# Reshaping a nanobody against an ABM domain protein

The starting design is a nanobody modelled against an ABM domain-containing protein from Rhodobacterales. Its CDR1 and CDR2 loops lie along the target's helices and a connecting loop, while CDR3 reaches the neighbouring strands. All structures here are computed rather than measured, so read every binding effect as a prediction.

Target sequence: MSKHVAEIVTFKLADGVSPADFTALMQRTEGFVRAQDGFVTRQLSQSEDGSWTDYVVWKDMATAQKVAQEFMQQDFTPEVMAAIAPDSASMRHEEVLWQMAP

Starting nanobody: QVQLVESGGGLVQAGGSLRLSCTASGYEKDYFLEAWYRQAPGKERELVAAIAVNGRTFYADSVKGRFTISRDNTKNTVSLQMDSLKPEDTAVYYCNAQDFDIPRSDFEFFWGQGTQVTVSS

Predicted starting complex, target first:
Amino acid sequence: MSKHVAEIVTFKLADGVSPADFTALMQRTEGFVRAQDGFVTRQLSQSEDGSWTDYVVWKDMATAQKVAQEFMQQDFTPEVMAAIAPDSASMRHEEVLWQMAP
Amino acid sequence: QVQLVESGGGLVQAGGSLRLSCTASGYEKDYFLEAWYRQAPGKERELVAAIAVNGRTFYADSVKGRFTISRDNTKNTVSLQMDSLKPEDTAVYYCNAQDFDIPRSDFEFFWGQGTQVTVSS
Repeated sequence: MSKHVAEIVTFKLADGVSPADFTALMQRTEGFVRAQDGFVTRQLSQSEDGSWTDYVVWKDMATAQKVAQEFMQQDFTPEVMAAIAPDSASMRHEEVLWQMAP
Repeated sequence: QVQLVESGGGLVQAGGSLRLSCTASGYEKDYFLEAWYRQAPGKERELVAAIAVNGRTFYADSVKGRFTISRDNTKNTVSLQMDSLKPEDTAVYYCNAQDFDIPRSDFEFFWGQGTQVTVSS
């Protein structure tokens, strides 16, 4: 019995990377993420202190782990990593206990 | 346990070349991304070049066409060939390795101690 997993990545942008340019860069990952069997939802947000959150829901932890490994093989990934300030990124996974949608 | 050791820095005249090398020890694996950063006096540390585990490379616009990053997996070495050096390239250059630790579900970052590159006019 699998439960949805929230994958929560927080980070800051590298110097010289604008929010608009970073958003456009992350939108290049859409096709890859949308194609994953087990993708549920995704949102990218920024807080007032300049911290960013990439929040993805997967159908289970096995999916999250498989996608993380495959993401590291994609053509866009070096650009994404270079746009993130070093030592600023962290990831956590949380069991989704409740979801609500319109 | 992971140690990154840079070498190859020094003083060179404008127009000259240097080759930096970075050797990883204490843990033998392919890191997802290996990179060179630099920090000039009074400035923030900035990415210069990176090479991913699949061989894909990335360069800052300021060094594109002049610098080349490469990796020798048999020696666990990442190198930065710097040609057509300018005084603006003067900085401490840091080797960096990045990976993702799946069991820990977190990112890993490793830094070298840095090597000084000084380009005189």

Numbering is sequential along each chain, with no antibody scheme. Binder Phe32 rests on target Met72 and Met81, binder Phe100 and Phe107 meet target Met91, and binder Arg56 forms a salt bridge with target Asp75. Framework residues Tyr37 and Trp111 touch target Pro86.

Each mutant is built on the best design so far and compared with it. Only improvements carry forward.

## 1. I102G

Would you expect I102G to destabilise the complex?

Yes, the complex is likely destabilised. Ile102 in CDR3 leans on target Gln65, which glycine hardly reaches. Lost packing or a floppier loop may outweigh the gains elsewhere, including a hydrogen bond from binder Ser105 to target His93.

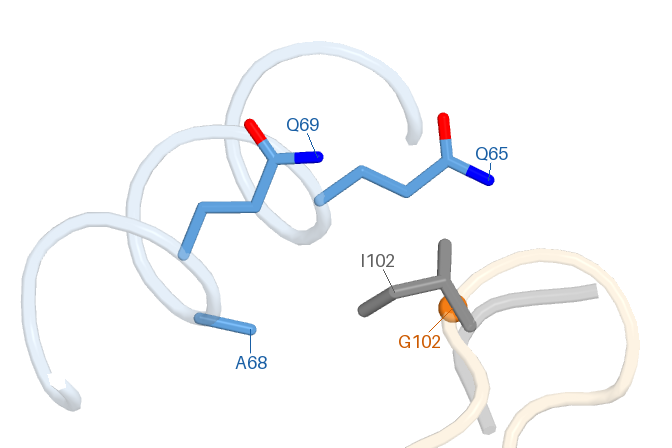
I102G is shown with the old residue in gray, the new in orange, and target Gln65, Ala68 and Gln69 in blue. Only one of the repeated predictions is pictured each time, with dashes for its possible hydrogen bonds; the text follows the consensus of the predictions, so the two can differ.

## 2. F32A, L33H and F109Y

What do F32A, L33H and F109Y mean for binding?

Predicted binding is essentially unaltered. In CDR1, Ala32 gives up target Met72 and Met81, but His33 takes over both, possibly compensating. In CDR3, Tyr109 keeps an aromatic ring against target Asp87.

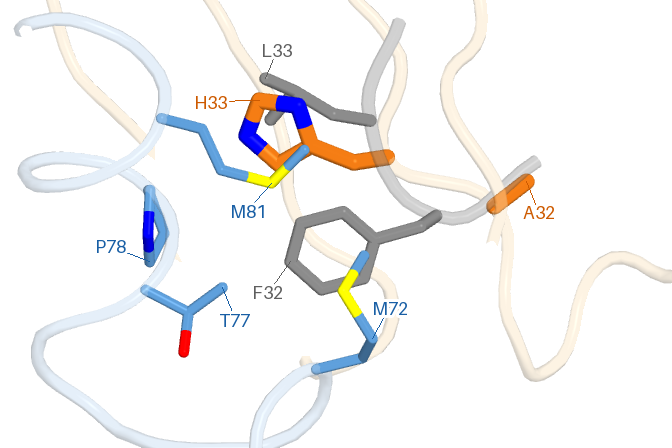
L33H and F32A appear beside target Met72, Pro78 and Met81.

## 3. F32I

Would you keep F32I or drop it?

Either would do, since predicted binding hardly shifts, and binder Phe32 stays. Isoleucine retains target Met72 but loses Met81, suggesting that this CDR1 position does not need a ring.

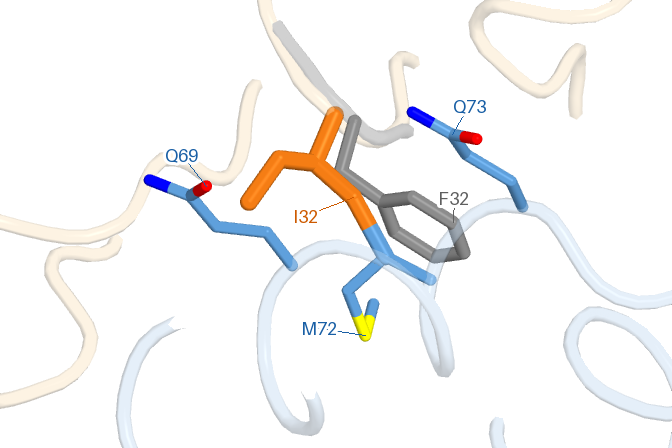
F32I is shown near target Gln69, Met72 and Gln73, with the old binder laid onto the new pose.

## 4. R56L and F107Y

What verdict would you give R56L with F107Y?

Unfavourable, as predicted binding goes down. Leucine in CDR2 cannot form the salt bridge with target Asp75, and tyrosine adds a hydroxyl to the CDR3 ring that lay on target Val9 and Met91. The mutant has no reliable pose, and either change could be responsible.

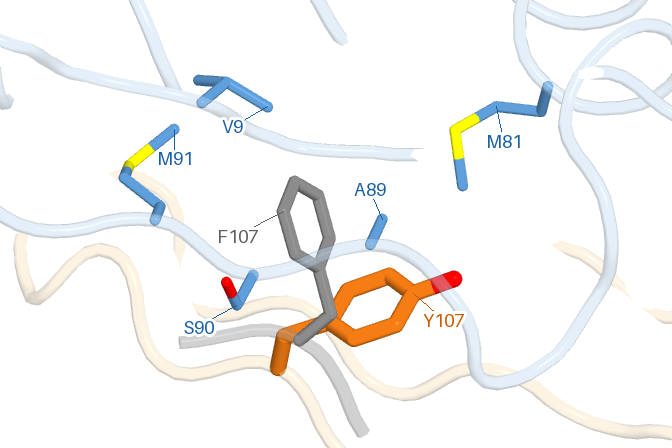
F107Y is overlaid on the earlier pose, by target Val9, Ala89 and Met91.

## 5. N54L, F58R and D106Q

Would N54L, F58R and D106Q make the complex less stable?

Yes, they likely would. In CDR2, leucine removes the amide that bonded to the backbone of target Gln73, and arginine replaces the ring against target Glu79 and Ala82. Asp106 in CDR3 only grazed the target. The new arrangement is too uncertain to reveal a cause.

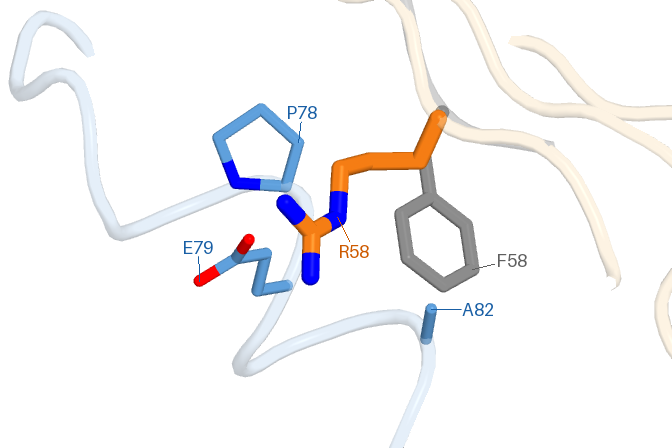
F58R is placed on the earlier pose beside target Pro78, Glu79 and Ala82.

## 6. F100L and F109K

How does binding respond to F100L with F109K?

Predicted binding is greatly reduced, and no dependable pose emerges. CDR3 loses the rings that met target Met91 and Asp87, respectively. Lysine might seem a natural partner for that aspartate, but opposite charges alone do not guarantee a useful contact.

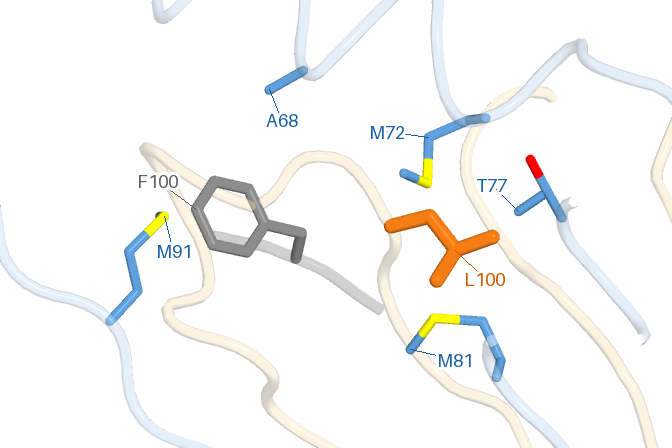
F100L is drawn with target Ala68, Met72, Met81 and Met91.

## 7. A52E

Is A52E one to keep or to drop?

Drop it, because predicted binding suffers. Ala52 in CDR2 just brushes target Pro78. Glutamate may be too long, or its charge too costly to bury, though the mutant cannot be placed well enough to tell.

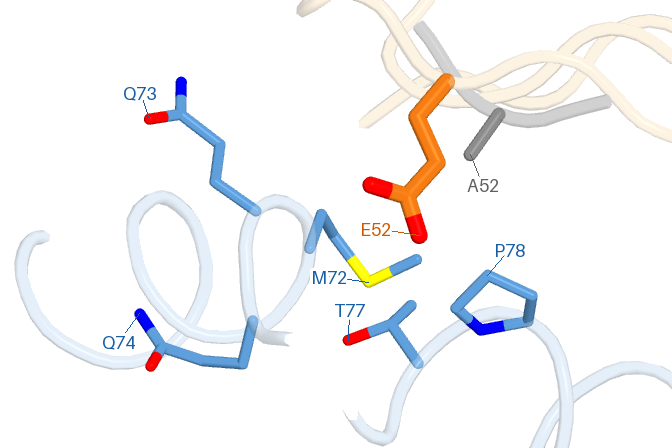
A52E appears with target Met72, Gln73, Gln74 and Pro78.

## 8. F100D and S105A

How would you judge F100D with S105A?

Very unfavourably: predicted binding falls sharply, leaving no trustworthy pose. In CDR3, Ser105 only skimmed the target, whereas Phe100 rested on target Met91. A charge in that greasy spot is the likelier problem, although the mutations are not separated.

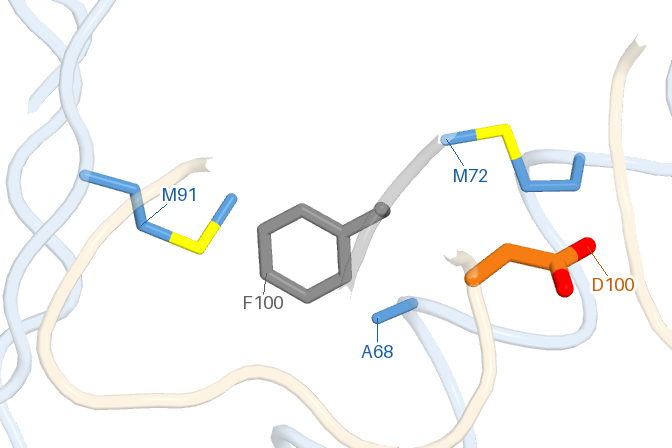
F100D is shown with target Ala68, Met72 and Met91.

## 9. Y31N and R56H

Would you expect Y31N with R56H to destabilise the complex?

No, it is likely stabilised, and both mutations carry forward. In CDR1, Asn31 lightly touches target Gln69 and Met72, where tyrosine had no lasting contact. In CDR2, His56 stays against target Asp75 without the salt bridge.

Packing also shifts. Binder Phe100 trades target Met91 for Phe71, binder Ile102 and Leu33 pick up target Met91 and Met81 respectively, and binder Phe32 leaves target Met72. This resettling may underlie the gain.

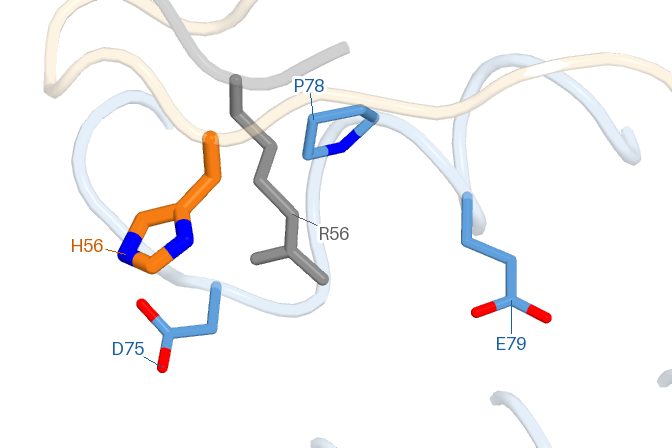
R56H is drawn beside target Asp75, Pro78 and Glu79.

## 10. N54K, T57S and F58R

What is the binding consequence of N54K, T57S and F58R?

Binding is predicted to weaken. Within CDR2, Lys54 touches target Gln73 but loses the backbone hydrogen bond, Arg58 keeps target Pro78 and Glu79 but loses Ala82, and position 57 stays out of contact. The long, charged side chains may fit less snugly despite the nearby acids.

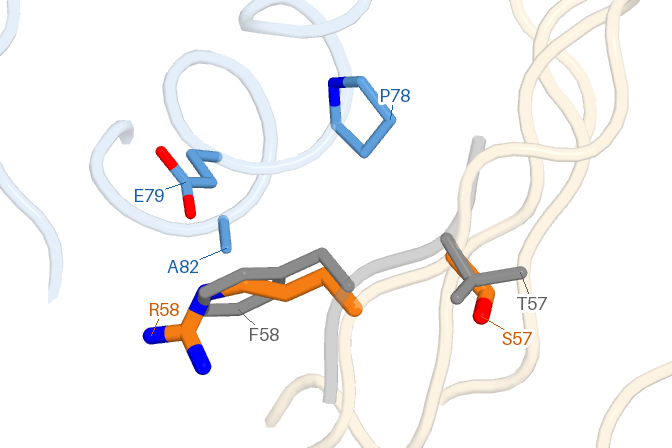
F58R and T57S appear with target Pro78, Glu79 and Ala82.

## 11. F58N, F100V and F107L

Would you keep or drop F58N, F100V and F107L?

Drop them, as modelled binding suffers. Binder Asn58 loses target Ala82, and binder Val100 meets target Met91 instead of Ala68, Phe71 and Met72. Binder Leu107 still reaches target Ala89 and Met91. Removing three rings together probably leaves the interface less well filled.

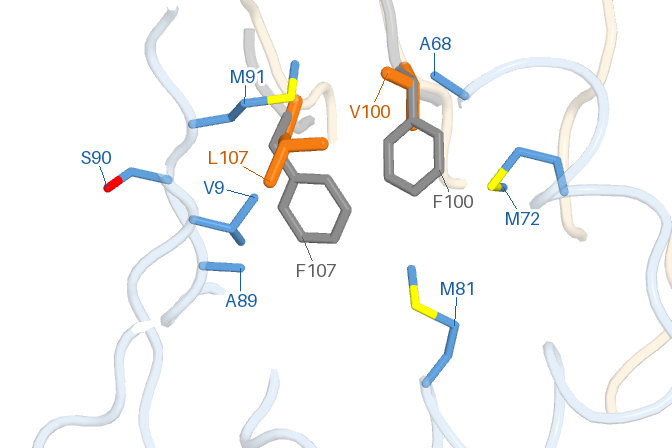
F107L and F100V are shown among target Val9, Ala68, Met72, Ala89 and Met91.

## 12. A52N

What is your verdict on A52N?

Highly favourable: predicted binding rises greatly, and this becomes the best design so far. Binder Ala52 simply rested on target Pro78. Asparagine keeps that contact, lies against target Gln73, and hydrogen-bonds to the backbone of target Met72, Gln73 and Gln74. Binder His56 also gains target Gln74.

A short, neutral amide seems well matched to the exposed backbone where this helix ends. Unlike the glutamate tried earlier, it can donate hydrogen bonds to carbonyl oxygens.

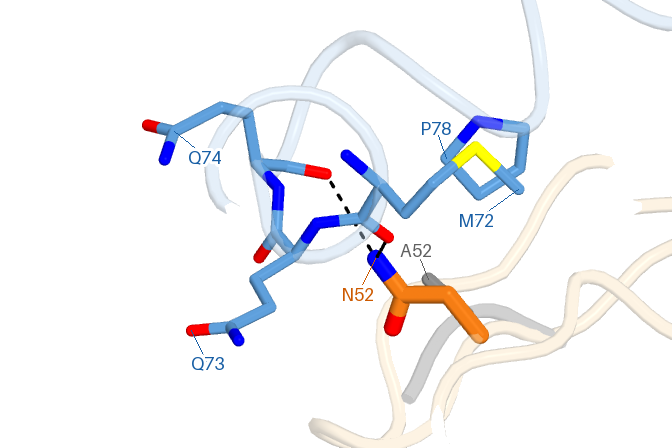
A52N is drawn with target Met72, Gln73, Gln74 and Pro78.

## 13. F107Y

Should F107Y on its own destabilise the complex?

No, stability likely stays about the same, so binder Phe107 remains. Tyrosine holds target Met81 and Ala89 but loses Ser90, while binder Phe100 slips off target Phe71. This tolerance points toward R56L as the trouble in mutant 4, although the surrounding design has changed.

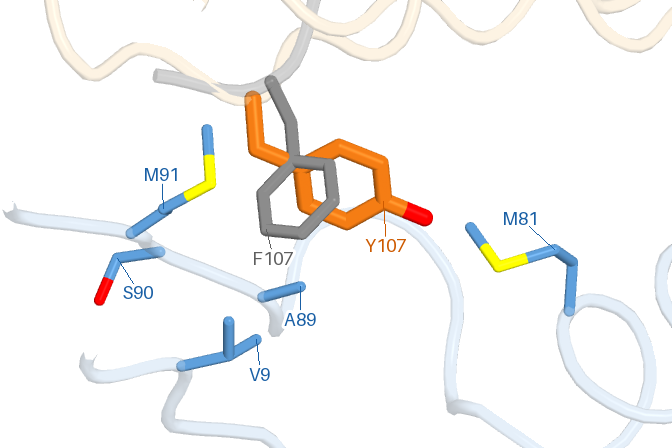
F107Y appears beside target Met81, Ala89 and Ser90.

## 14. F32L and H56N

How would you sum up the effect of F32L with H56N?

Computed binding is about the same, and neither is adopted. Binder position 32 had little contact left to lose, and binder Asn56 keeps target Asp75 and Pro78 while releasing Gln74. Target Gln73 gains a hydrogen bond from binder Asn31 and loses one from Asn52, perhaps an even trade.

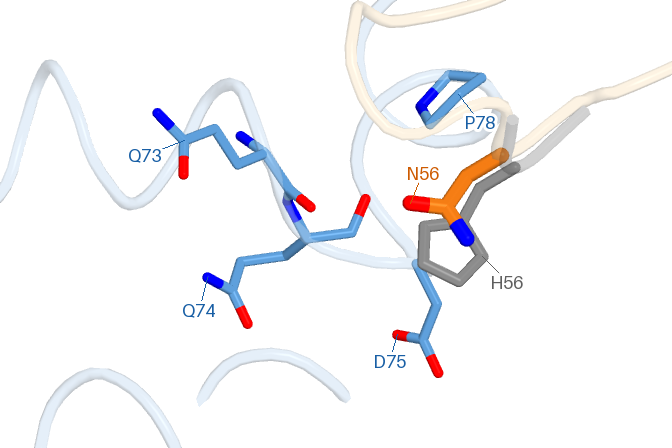
H56N is shown near target Gln74, Asp75 and Pro78.

## 15. L33V, F100L and I102S

Should L33V, F100L and I102S stay or go?

It matters little, since predicted binding holds level, and they are left behind. Binder Ser102 abandons a broad patch including target Met61, Gln65 and His93. However, binder Leu100 still covers target Phe71, Met72 and Met91, and binder Val33 meets target Met72 and Met81. New contacts, including a hydrogen bond from binder Asp106 to the backbone of target Met91, may compensate.

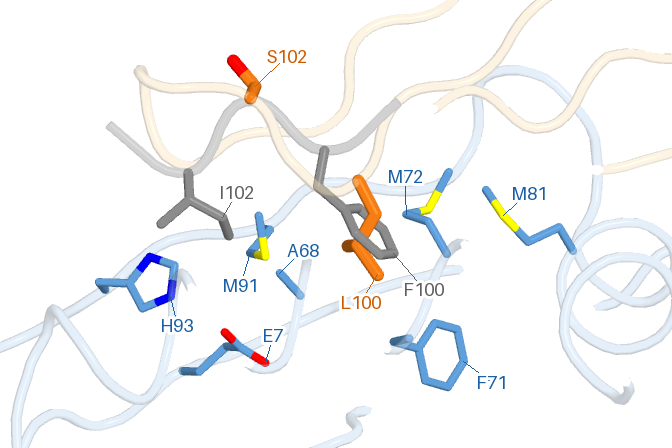
F100L and I102S are drawn with target Phe71, Met72, Met91 and His93.

## 16. H56S and F58N

How would you rate H56S with F58N?

Unfavourably, since binding is expected to decline. Binder Ser56 gains a hydrogen bond to target Asp75 but loses Gln74, and binder Asn58 loses target Ala82. Binder Asn31 and Asn52 also lose bonds to the backbone of target Gln69 and Gln73, respectively. The smaller side chains may let CDR2 settle less favourably.

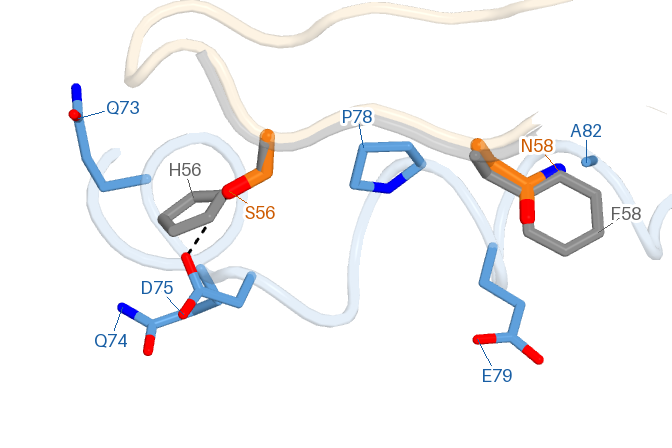
H56S and F58N appear alongside target Gln74, Asp75, Pro78 and Ala82.

## 17. F58H, S105D and F109N

Would you expect F58H, S105D and F109N to destabilise the complex?

No, it is likely stabilised, and all three are kept. In CDR3, Asp105 preserves serine's contacts with target Arg92 and His93, adding packing and a backbone hydrogen bond at the latter. Binder Asn109 hydrogen-bonds to target Asp87, which phenylalanine by now only grazed. Binder His58 keeps a ring on target Pro78 and Glu79 but loses Ala82. The added polar contacts plausibly help, though no mutation can be credited alone.

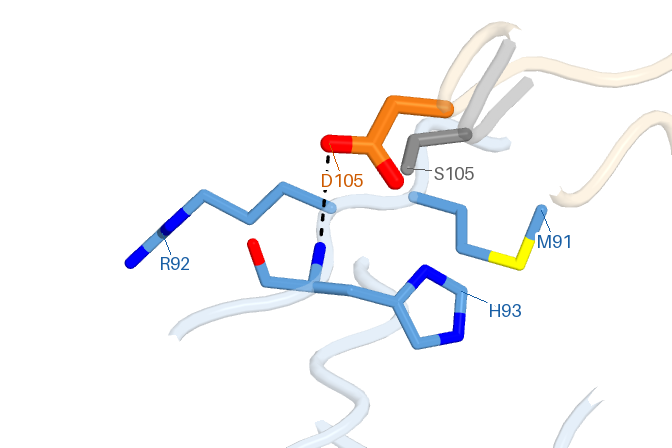
S105D is shown beside target Met91, Arg92 and His93.

## What does this target want from a binder?

The best design overall carries Y31N, A52N, R56H, F58H, S105D and F109N. It is predicted to bind far better than the start, with a confidently modelled interface.

Final nanobody: QVQLVESGGGLVQAGGSLRLSCTASGYEKDNFLEAWYRQAPGKERELVAAINVNGHTHYADSVKGRFTISRDNTKNTVSLQMDSLKPEDTAVYYCNAQDFDIPRDDFENFWGQGTQVTVSS

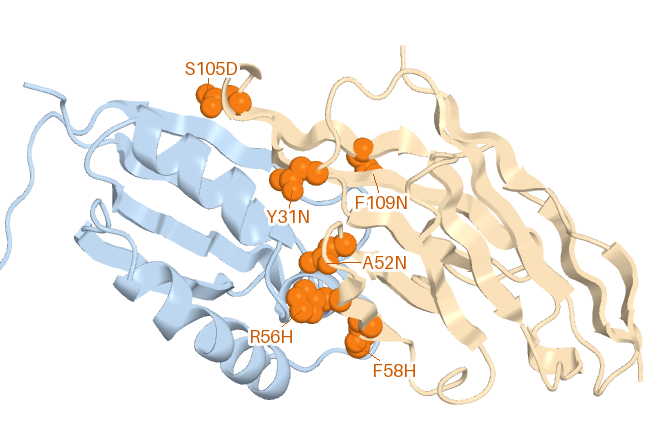
The whole final complex shows the target in pale blue and the binder in pale orange, with side chains that differ from the start as orange spheres.

The predictions favour small amides along the target backbone from Gln69 to Gln74. Binder Asn52 has the clearest support, with Asn31 and Asn54 bonding nearby. They also favour a hydrophobic centre, where binder Leu33, Phe100, Ile102 and Phe107 cover a surface including target Met72, Met81 and Met91. Around it, binder Asp105 and Asn109 supply hydrogen bonds to target His93 and Asp87, and framework Tyr37 and Trp111 hold target Pro86.

Beside target Pro78, a flat ring seems preferred at binder position 58, although its replacements all come with other mutations. Binder position 56 accepts histidine or asparagine without a salt bridge, and position 32 is forgiving.

In the binder, the predictions argue against glutamate at 52 and glycine at 102. Less certainly, because these occur only in combinations, they discourage aspartate at 100, lysine at 109, leucine at 56, and replacing the amide at 54.